The target is a bacterial mobilisation domain-containing protein from Oscillatoriophycideae.

Target sequence: MPNPENKDKVVSLRFRESELKNLDEQASSVNLSRSAYITRKLQGLPVLPARVPPVNWEAYRELGGISAQLSALGNNINQIAKVLNTAKQQGQPLPPSLPSPDSLIEAISLIEQLQPTIKQIRLELSGVNSVTCE

Starting binder: DFEKKLKRLFDRFVAALKNAKSREEIREVFKKYFKKYLRAFASYAKKTGSSDRREDSQILKKFIQKMFIAFLAALN

The two are predicted to dock like this:
Amino acid sequence: MPNPENKDKVVSLRFRESELKNLDEQASSVNLSRSAYITRKLQGLPVLPARVPPVNWEAYRELGGISAQLSALGNNINQIAKVLNTAKQQGQPLPPSLPSPDSLIEAISLIEQLQPTIKQIRLELSGVNSVTCE
Amino acid sequence: DFEKKLKRLFDRFVAALKNAKSREEIREVFKKYFKKYLRAFASYAKKTGSSDRREDSQILKKFIQKMFIAFLAALN
Repeated sequence: MPNPENKDKVVSLRFRESELKNLDEQASSVNLSRSAYITRKLQGLPVLPARVPPVNWEAYRELGGISAQLSALGNNINQIAKVLNTAKQQGQPLPPSLPSPDSLIEAISLIEQLQPTIKQIRLELSGVNSVTCE
Repeated sequence: DFEKKLKRLFDRFVAALKNAKSREEIREVFKKYFKKYLRAFASYAKKTGSSDRREDSQILKKFIQKMFIAFLAALN
């Protein structure tokens, strides 16, 4: 009977301190060891949190993508607000159809406030957020 | 179907925005309906195939963009 291949080879890698911290944070966020995380990424396998039931995995992943896209949207809005503020300070008239810089700042703040909601639902999909504690 | 669900939620969201009396109420309405959108997506994602889940994710993103446009309009 063939045995599964053992993990008995050691490879030494060098990382910048910030790179290693980021790697360990990513592995920890999905409850994997550093080695298991790297191995899965190299094999092209999806990195699943150990606690996420398979039925919830796709929703969990897509909500993470939405969180990343909201962050990118916030950065884009911030760049637009900076351009509009510069034009205003230079005395250039702003088209009346554009949102005010203050409204854009409100949108950025709202995006930041949505991230906990996304995190909450992702935790519910993973089974971490238990209502039975009350 | 998922898109029809989000369209109904969006119509209710717009109606709730029109009834909001302060910037704080506008923000709370947005957060309430955003949560409803995410929960609807999570429910439908359990029931659909993987290709349908990607399409549903794109539909969700489009409606989130529509929510932000309505939010900015309500602030003005």

Every structure and binding outcome here is a computed prediction, and none has been tested by experiment.

## Design 1: L38F

Leu38, in the binder's second helix, rests against the target's Thr117, Ile118 and Ile121. Does L38F hold the target more firmly than the parent sequence, which for now is the starting binder?

No, the predicted hold is weaker. The ring reaches the target's Leu63 and Ile66 and keeps Ile118 and Ile121, but leaves Thr117, while the binder's Phe68 and Phe71 each lose contact with part of the target. The extra bulk probably disturbs the surrounding fit. The parent sequence stays, as it does whenever a design fails to improve on it.

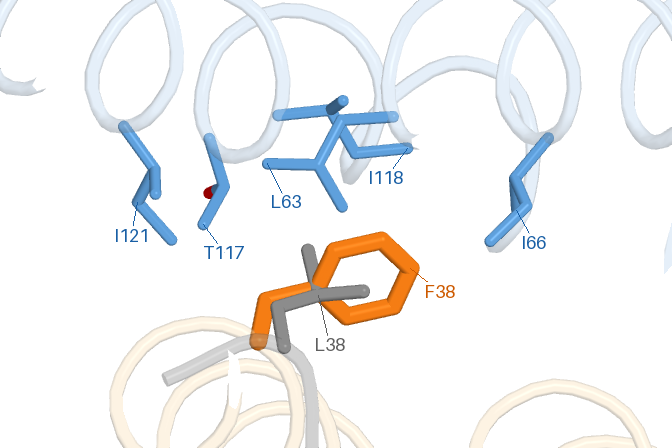
L38F near the target's Leu63, Ile66, Thr117, Ile118 and Ile121, with the old side chain gray, the new one orange and target residues blue. The close-ups each come from a single predicted structure, whose polar contacts are dashed; only those that persist from model to model count as bonds in the text.

## Design 2: F68I and F71V

In the binder's third helix, Phe68 meets the target's Leu70, Ile111 and Leu114, and Phe71 covers Glu106, Ala107 and Leu110. If I introduce F68I and F71V, does binding go down?

Yes, it is predicted to drop. Ile68 only grazes the target's Leu70 and Leu73, and Val71 hardly reaches Leu110. Both remain hydrophobic but seem too short to replace the rings, though their separate costs are unknown.

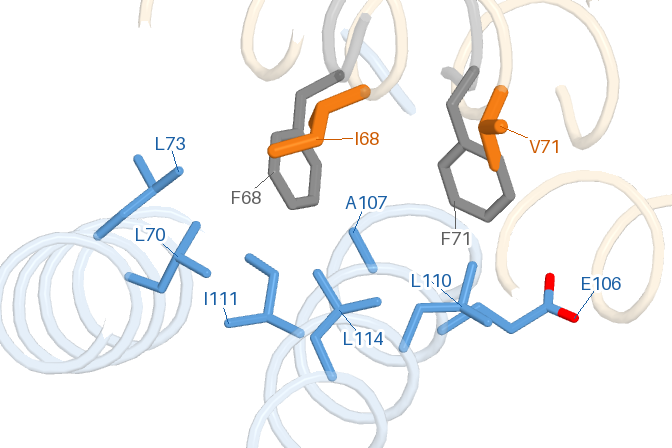
F68I and F71V beside the target's Leu70, Leu73, Leu110 and Leu114.

## Design 3: F30R and F71Y

The binder's Phe30 lies against the target's Leu110 and Leu114, and Phe71 also touches Leu110. Do F30R and F71Y compromise recognition of the target?

Yes, predicted recognition suffers badly, and the binder has no reliable placement. A charge and a hydroxyl are both costly to bury against leucines, so either mutation could be responsible.

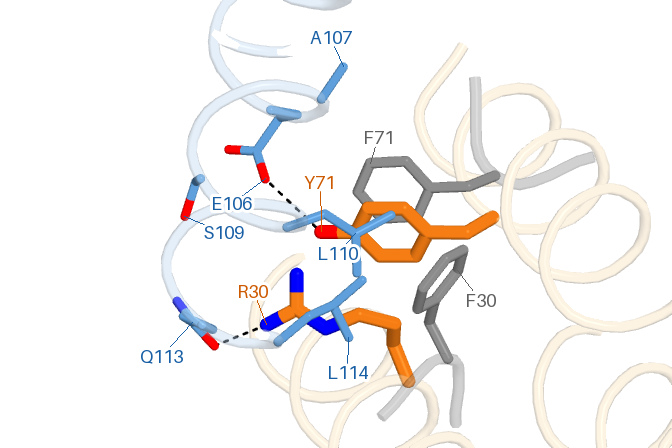
F30R and F71Y with the target's Glu106, Leu110 and Leu114.

## Design 4: R23Y and L38Y

The binder's Arg23 only brushes the target's Ser103 and Glu106, whereas Leu38 nestles against Thr117, Ile118 and Ile121. Would you expect R23Y and L38Y to help this binder engage the target?

No, they should hinder engagement severely, and the modelled binding position becomes uncertain. I suspect L38Y, which adds a hydroxyl to a ring already disfavored there, but R23Y cannot be excluded.

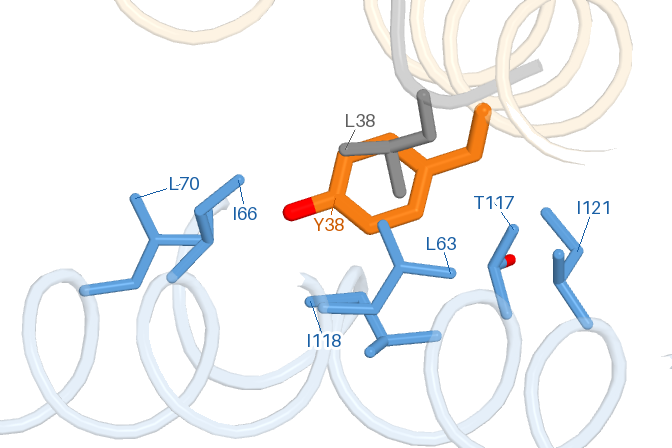
L38Y among the target's Leu63, Ile66, Ile118 and Ile121.

## Design 5: R27K

Arg27, in the binder's second helix, forms a salt bridge with the target's Glu106. I'm curious: does R27K leave the target more firmly bound than the parent sequence does?

Yes, more firmly, according to the prediction. Lys27 keeps the salt bridge and adds a hydrogen bond to the target's Ser109. Its compact charged tip may fit these polar neighbors better than arginine's broad one. R27K joins the parent sequence.

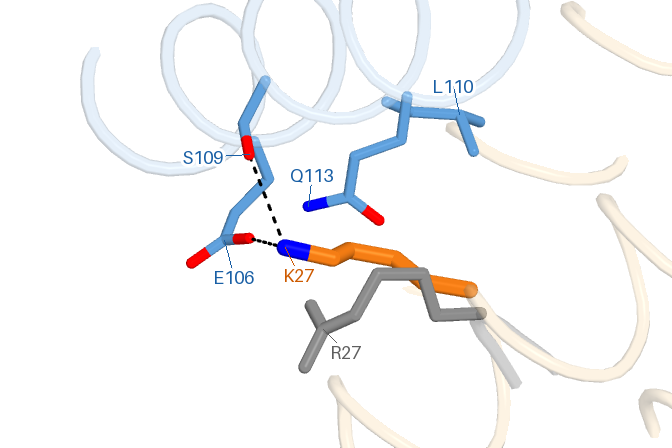
R27K beside the target's Glu106 and Ser109.

## Design 6: L72I

Near the end of the binder's third helix, Leu72 leans on the target's Ser103. If I introduce L72I, does binding fall?

Yes, modelled binding falls. Ile72 touches the target's Pro99, in a loop, instead of Ser103. Branching closer to the backbone may redirect the side chain, but this small exchange does not clearly explain the loss.

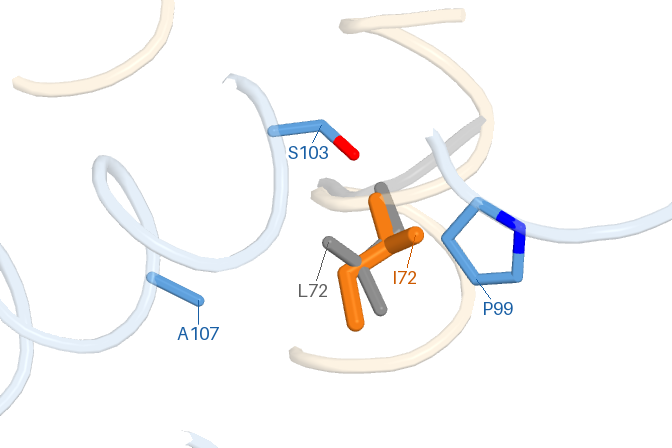
L72I near the target's Pro99, Ser103 and Ala107.

## Design 7: R53T and N76Q

Arg53, early in the binder's third helix, lies against the target's Glu58. The binder's terminal Asn76 skims Pro99, Ser100 and Ser103 on the target. Do R53T and N76Q impair recognition?

No, predicted recognition improves. Thr53 contacts the target's Glu58 and Ala59 and hydrogen bonds to Asn56, as does the backbone of the binder's Ala45. Gln76 remains marginal. A short polar residue at 53 may let this end settle closer, although neither mutation is tested alone. Both enter the parent sequence.

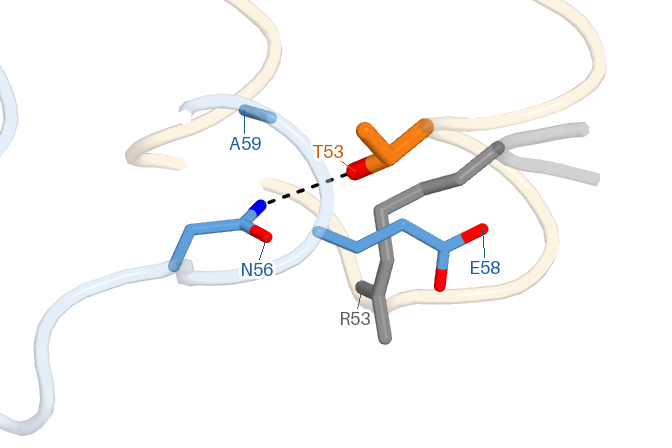
R53T with the target's Asn56, Glu58 and Ala59.

## Design 8: F34R

Phe34, midway along the binder's second helix, sits against the target's Leu70, Leu114 and Ile118. Would you expect F34R to help engagement?

No, it should hinder it greatly. Arg34 hydrogen bonds to the target's Gln113 and the backbone of Leu110, and still touches Leu114, but abandons Leu70 and Ile118. The binder's Lys27 and Lys31 also lose hydrogen bonds. The new polar contacts apparently cannot make up for leaving a hydrophobic patch uncovered.

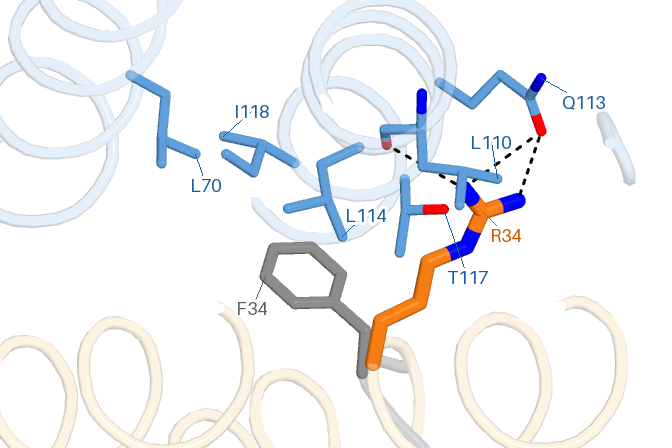
F34R among the target's Leu70, Leu110, Gln113, Leu114 and Ile118.

## Design 9: R23K

The binder's Arg23 hovers at the edge of the target's Asp102, Ser103 and Glu106. I wonder, does R23K give a firmer hold than the parent sequence?

No, the predicted hold is about as firm. Lys23 settles against the target's Glu106, but keeping the same charge at a peripheral position probably changes little. The parent sequence retains arginine.

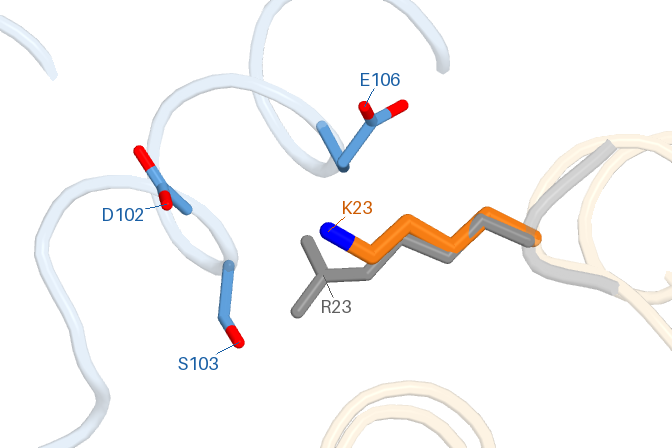
R23K near the target's Asp102, Ser103 and Glu106.

## Design 10: K61R and L72I

In the binder's third helix, Lys61 pairs with the target's Glu62 and touches Ile66, while Leu72 meets Ser103. If I introduce K61R and L72I, does binding go down?

No, computed binding holds roughly steady. Arg61 keeps lysine's partners and extends to the target's Gly65 and Gln69, with a backbone hydrogen bond involving the latter. Ile72 again moves to Pro99, and the bonds to the target's Asn56 disappear. K61R might offset the earlier cost of L72I, but the parent sequence has also changed since then. Neither is kept.

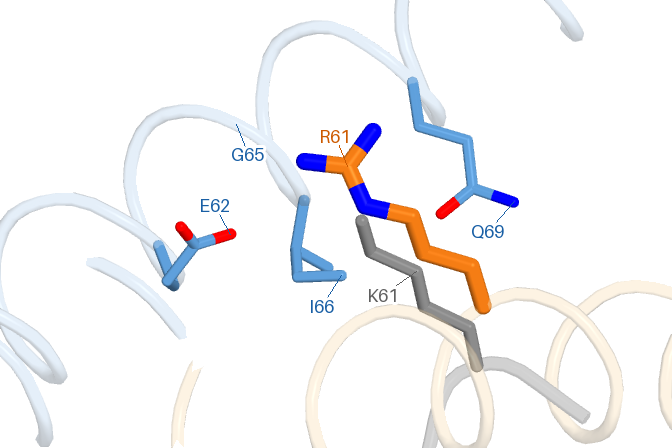
K61R alongside the target's Glu62, Gly65, Ile66 and Gln69.

## Design 11: K35E

Lys35, in the binder's second helix, touches the target's Thr117. Does reversing its charge with K35E compromise recognition?

No, predicted recognition is essentially unaffected. Glu35 touches the same threonine, suggesting that this contact depends little on charge. Lysine stays.

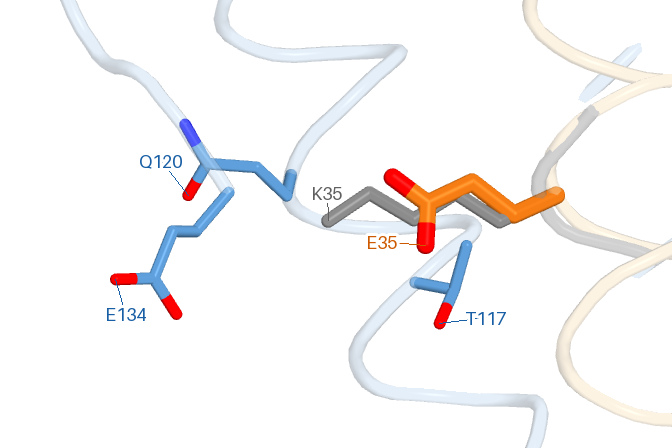
K35E with the target's Thr117, Gln120 and Glu134.

## Design 12: F30V and F34V

The binder's Phe30 and Phe34 sit a helical turn apart, together covering the target's Leu70, Leu110, Leu114 and Ile118. Would you expect F30V and F34V to help the binder engage?

No, they should hinder it. Val30 retains only the target's Leu110 and Val34 only Leu114, while the binder's Lys27 loses its bonds to Glu106 and Ser109. The smaller side chains likely leave the hydrophobic surface underfilled.

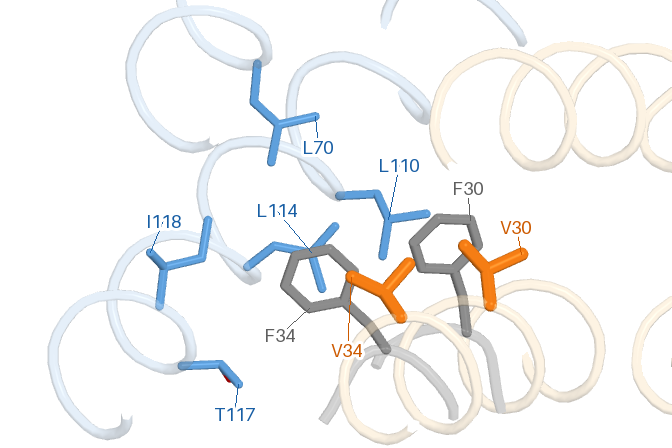
F30V and F34V facing the target's Leu70, Leu110, Leu114 and Ile118.

## Design 13: F30V

In the parent sequence, Phe30 spans the target's Leu110 and Leu114. I'm curious whether F30V alone leaves the target more firmly bound. What would you guess?

No, the modelled hold is much the same. Val30 loses the target's Leu114, but the binder's Lys31 reaches it, perhaps compensating. Hydrogen bonds to the target's Ser109 and Asn56 also vanish, so they seem dispensable here. The previous design's loss therefore points to F34V, alone or in combination. Phe30 stays.

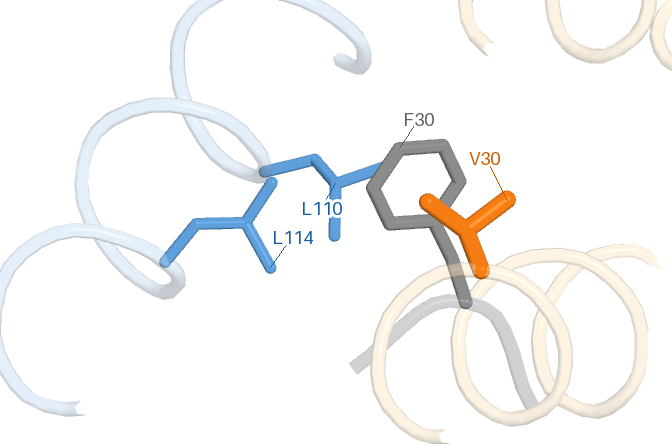
F30V against the target's Leu110 and Leu114.

## Design 14: K27W

The binder's Lys27 makes a salt bridge to the target's Glu106 and a hydrogen bond to Ser109. If I introduce K27W, does binding decline?

Yes, it is predicted to decline. Trp27 hydrogen bonds to the target's Glu106 and spreads over Ser109, Leu110 and Gln113, but cannot form a salt bridge. Although the binder's Arg23 picks one up with Glu106, a positive charge at 27 appears more useful than broader contact.

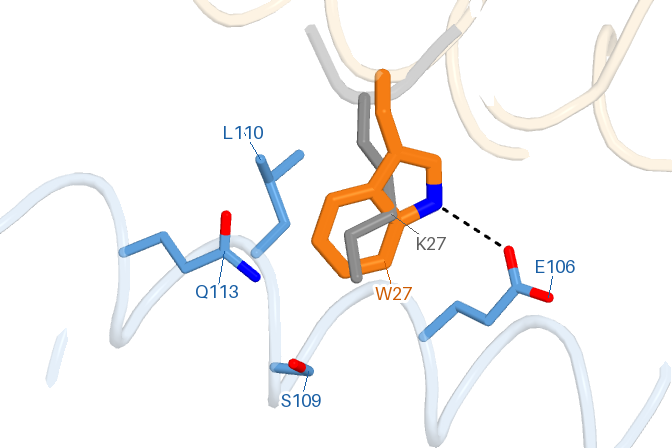
K27W over the target's Glu106, Ser109, Leu110 and Gln113.

## Design 15: S50P

Ser50, at the start of the binder's third helix, has only glancing contact with the target's Glu58. Does S50P compromise recognition?

No, computed recognition is about unchanged. Pro50 rests against the target's Glu58, and the binder's Arg54 gains a salt bridge to it. Proline is often tolerated in a helix's first turn, which may be why it does no harm. It is not adopted.

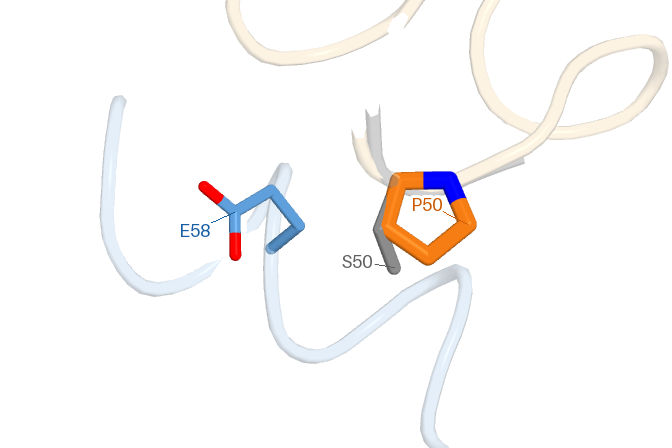
S50P next to the target's Glu58.

## Design 16: F41W and T53Y

The binder's Phe41 fits against the target's Ala59 and Leu63, while Thr53 meets Asn56, Glu58 and Ala59. Would you expect F41W and T53Y to help engagement?

No, they should weaken it sharply. Trp41 contacts the target's Glu62 and Leu63, and Tyr53 keeps only Glu58. Neither reaches Ala59, the Asn56 bonds are gone, and the binder's Leu38 leaves the target's Thr117. Crowding is a plausible cause, but I cannot assign it to either mutation.

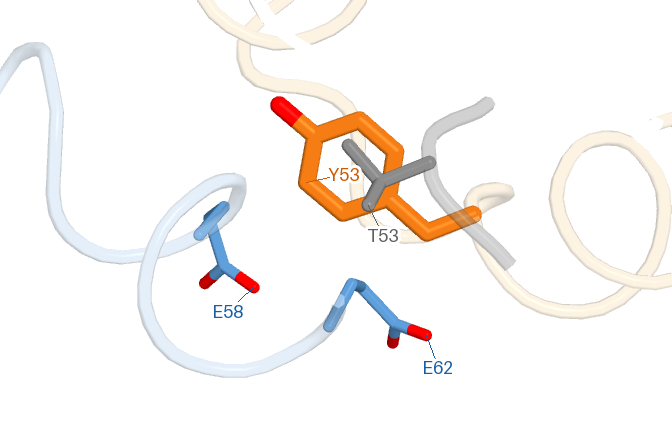
T53Y near the target's Glu58 and Glu62, with the old binder overlaid on the new pose.

## Design 17: T48S and S57A

The binder's Thr48 sits in a loop without steady target contact, and Ser57, in the third helix, hydrogen bonds to the target's Glu62. Do T48S and S57A bind the target more firmly than the parent sequence?

No, about as firmly, by prediction. Ser48 just brushes the target's Asn56, and Ala57 still touches Glu62 without the hydrogen bond. That bond may matter little, or the new contacts from the binder's Ser50 and Arg54 to the target's Glu58 may compensate. Neither mutation is kept.

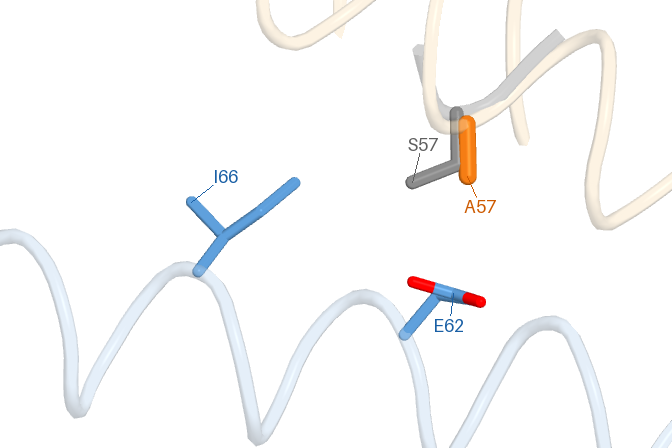
S57A beside the target's Glu62 and Ile66.

## What the predictions favor

The best design overall is design 7, which carries R27K, R53T and N76Q. It has a confidently modelled interface and is predicted to bind far better than the starting binder.

Final sequence: DFEKKLKRLFDRFVAALKNAKSREEIKEVFKKYFKKYLRAFASYAKKTGSSDTREDSQILKKFIQKMFIAFLAALQ

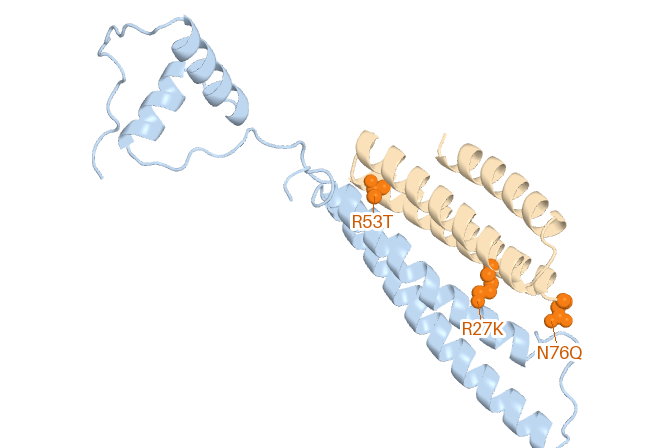
The final complex, with the target pale blue, the binder pale orange and side chains that differ from the start as orange spheres.

The predictions favor a well-fitted hydrophobic face built from the binder's second and third helices. Phe34 covers the target's Leu70, Leu114 and Ile118, Leu38 meets Ile118 and Ile121, and Phe41 lies against Ala59 and Leu63. The binder's Phe68 and Phe71 extend this face over the target's Ile111, Ala107 and Leu110. Binder position 34 seems to need a large nonpolar side chain, 38 prefers leucine to a ring, and 30 accepts valine as long as Phe34 remains.

At the rim, the predictions favor lysine at binder position 27, beside the target's Glu106 and Ser109. They also favor Thr53, near the target's Asn56, tested together with Gln76. Binder positions 23, 35, 48, 50 and 57 tolerate the particular mutations described.

The changes to avoid are charge in the hydrophobic center, shrinking neighboring phenylalanines together, and enlarging binder positions 41 and 53 together. Extra contacts alone are a poor guide: Phe38 and Trp27 each reach more of the target, yet both weaken predicted binding.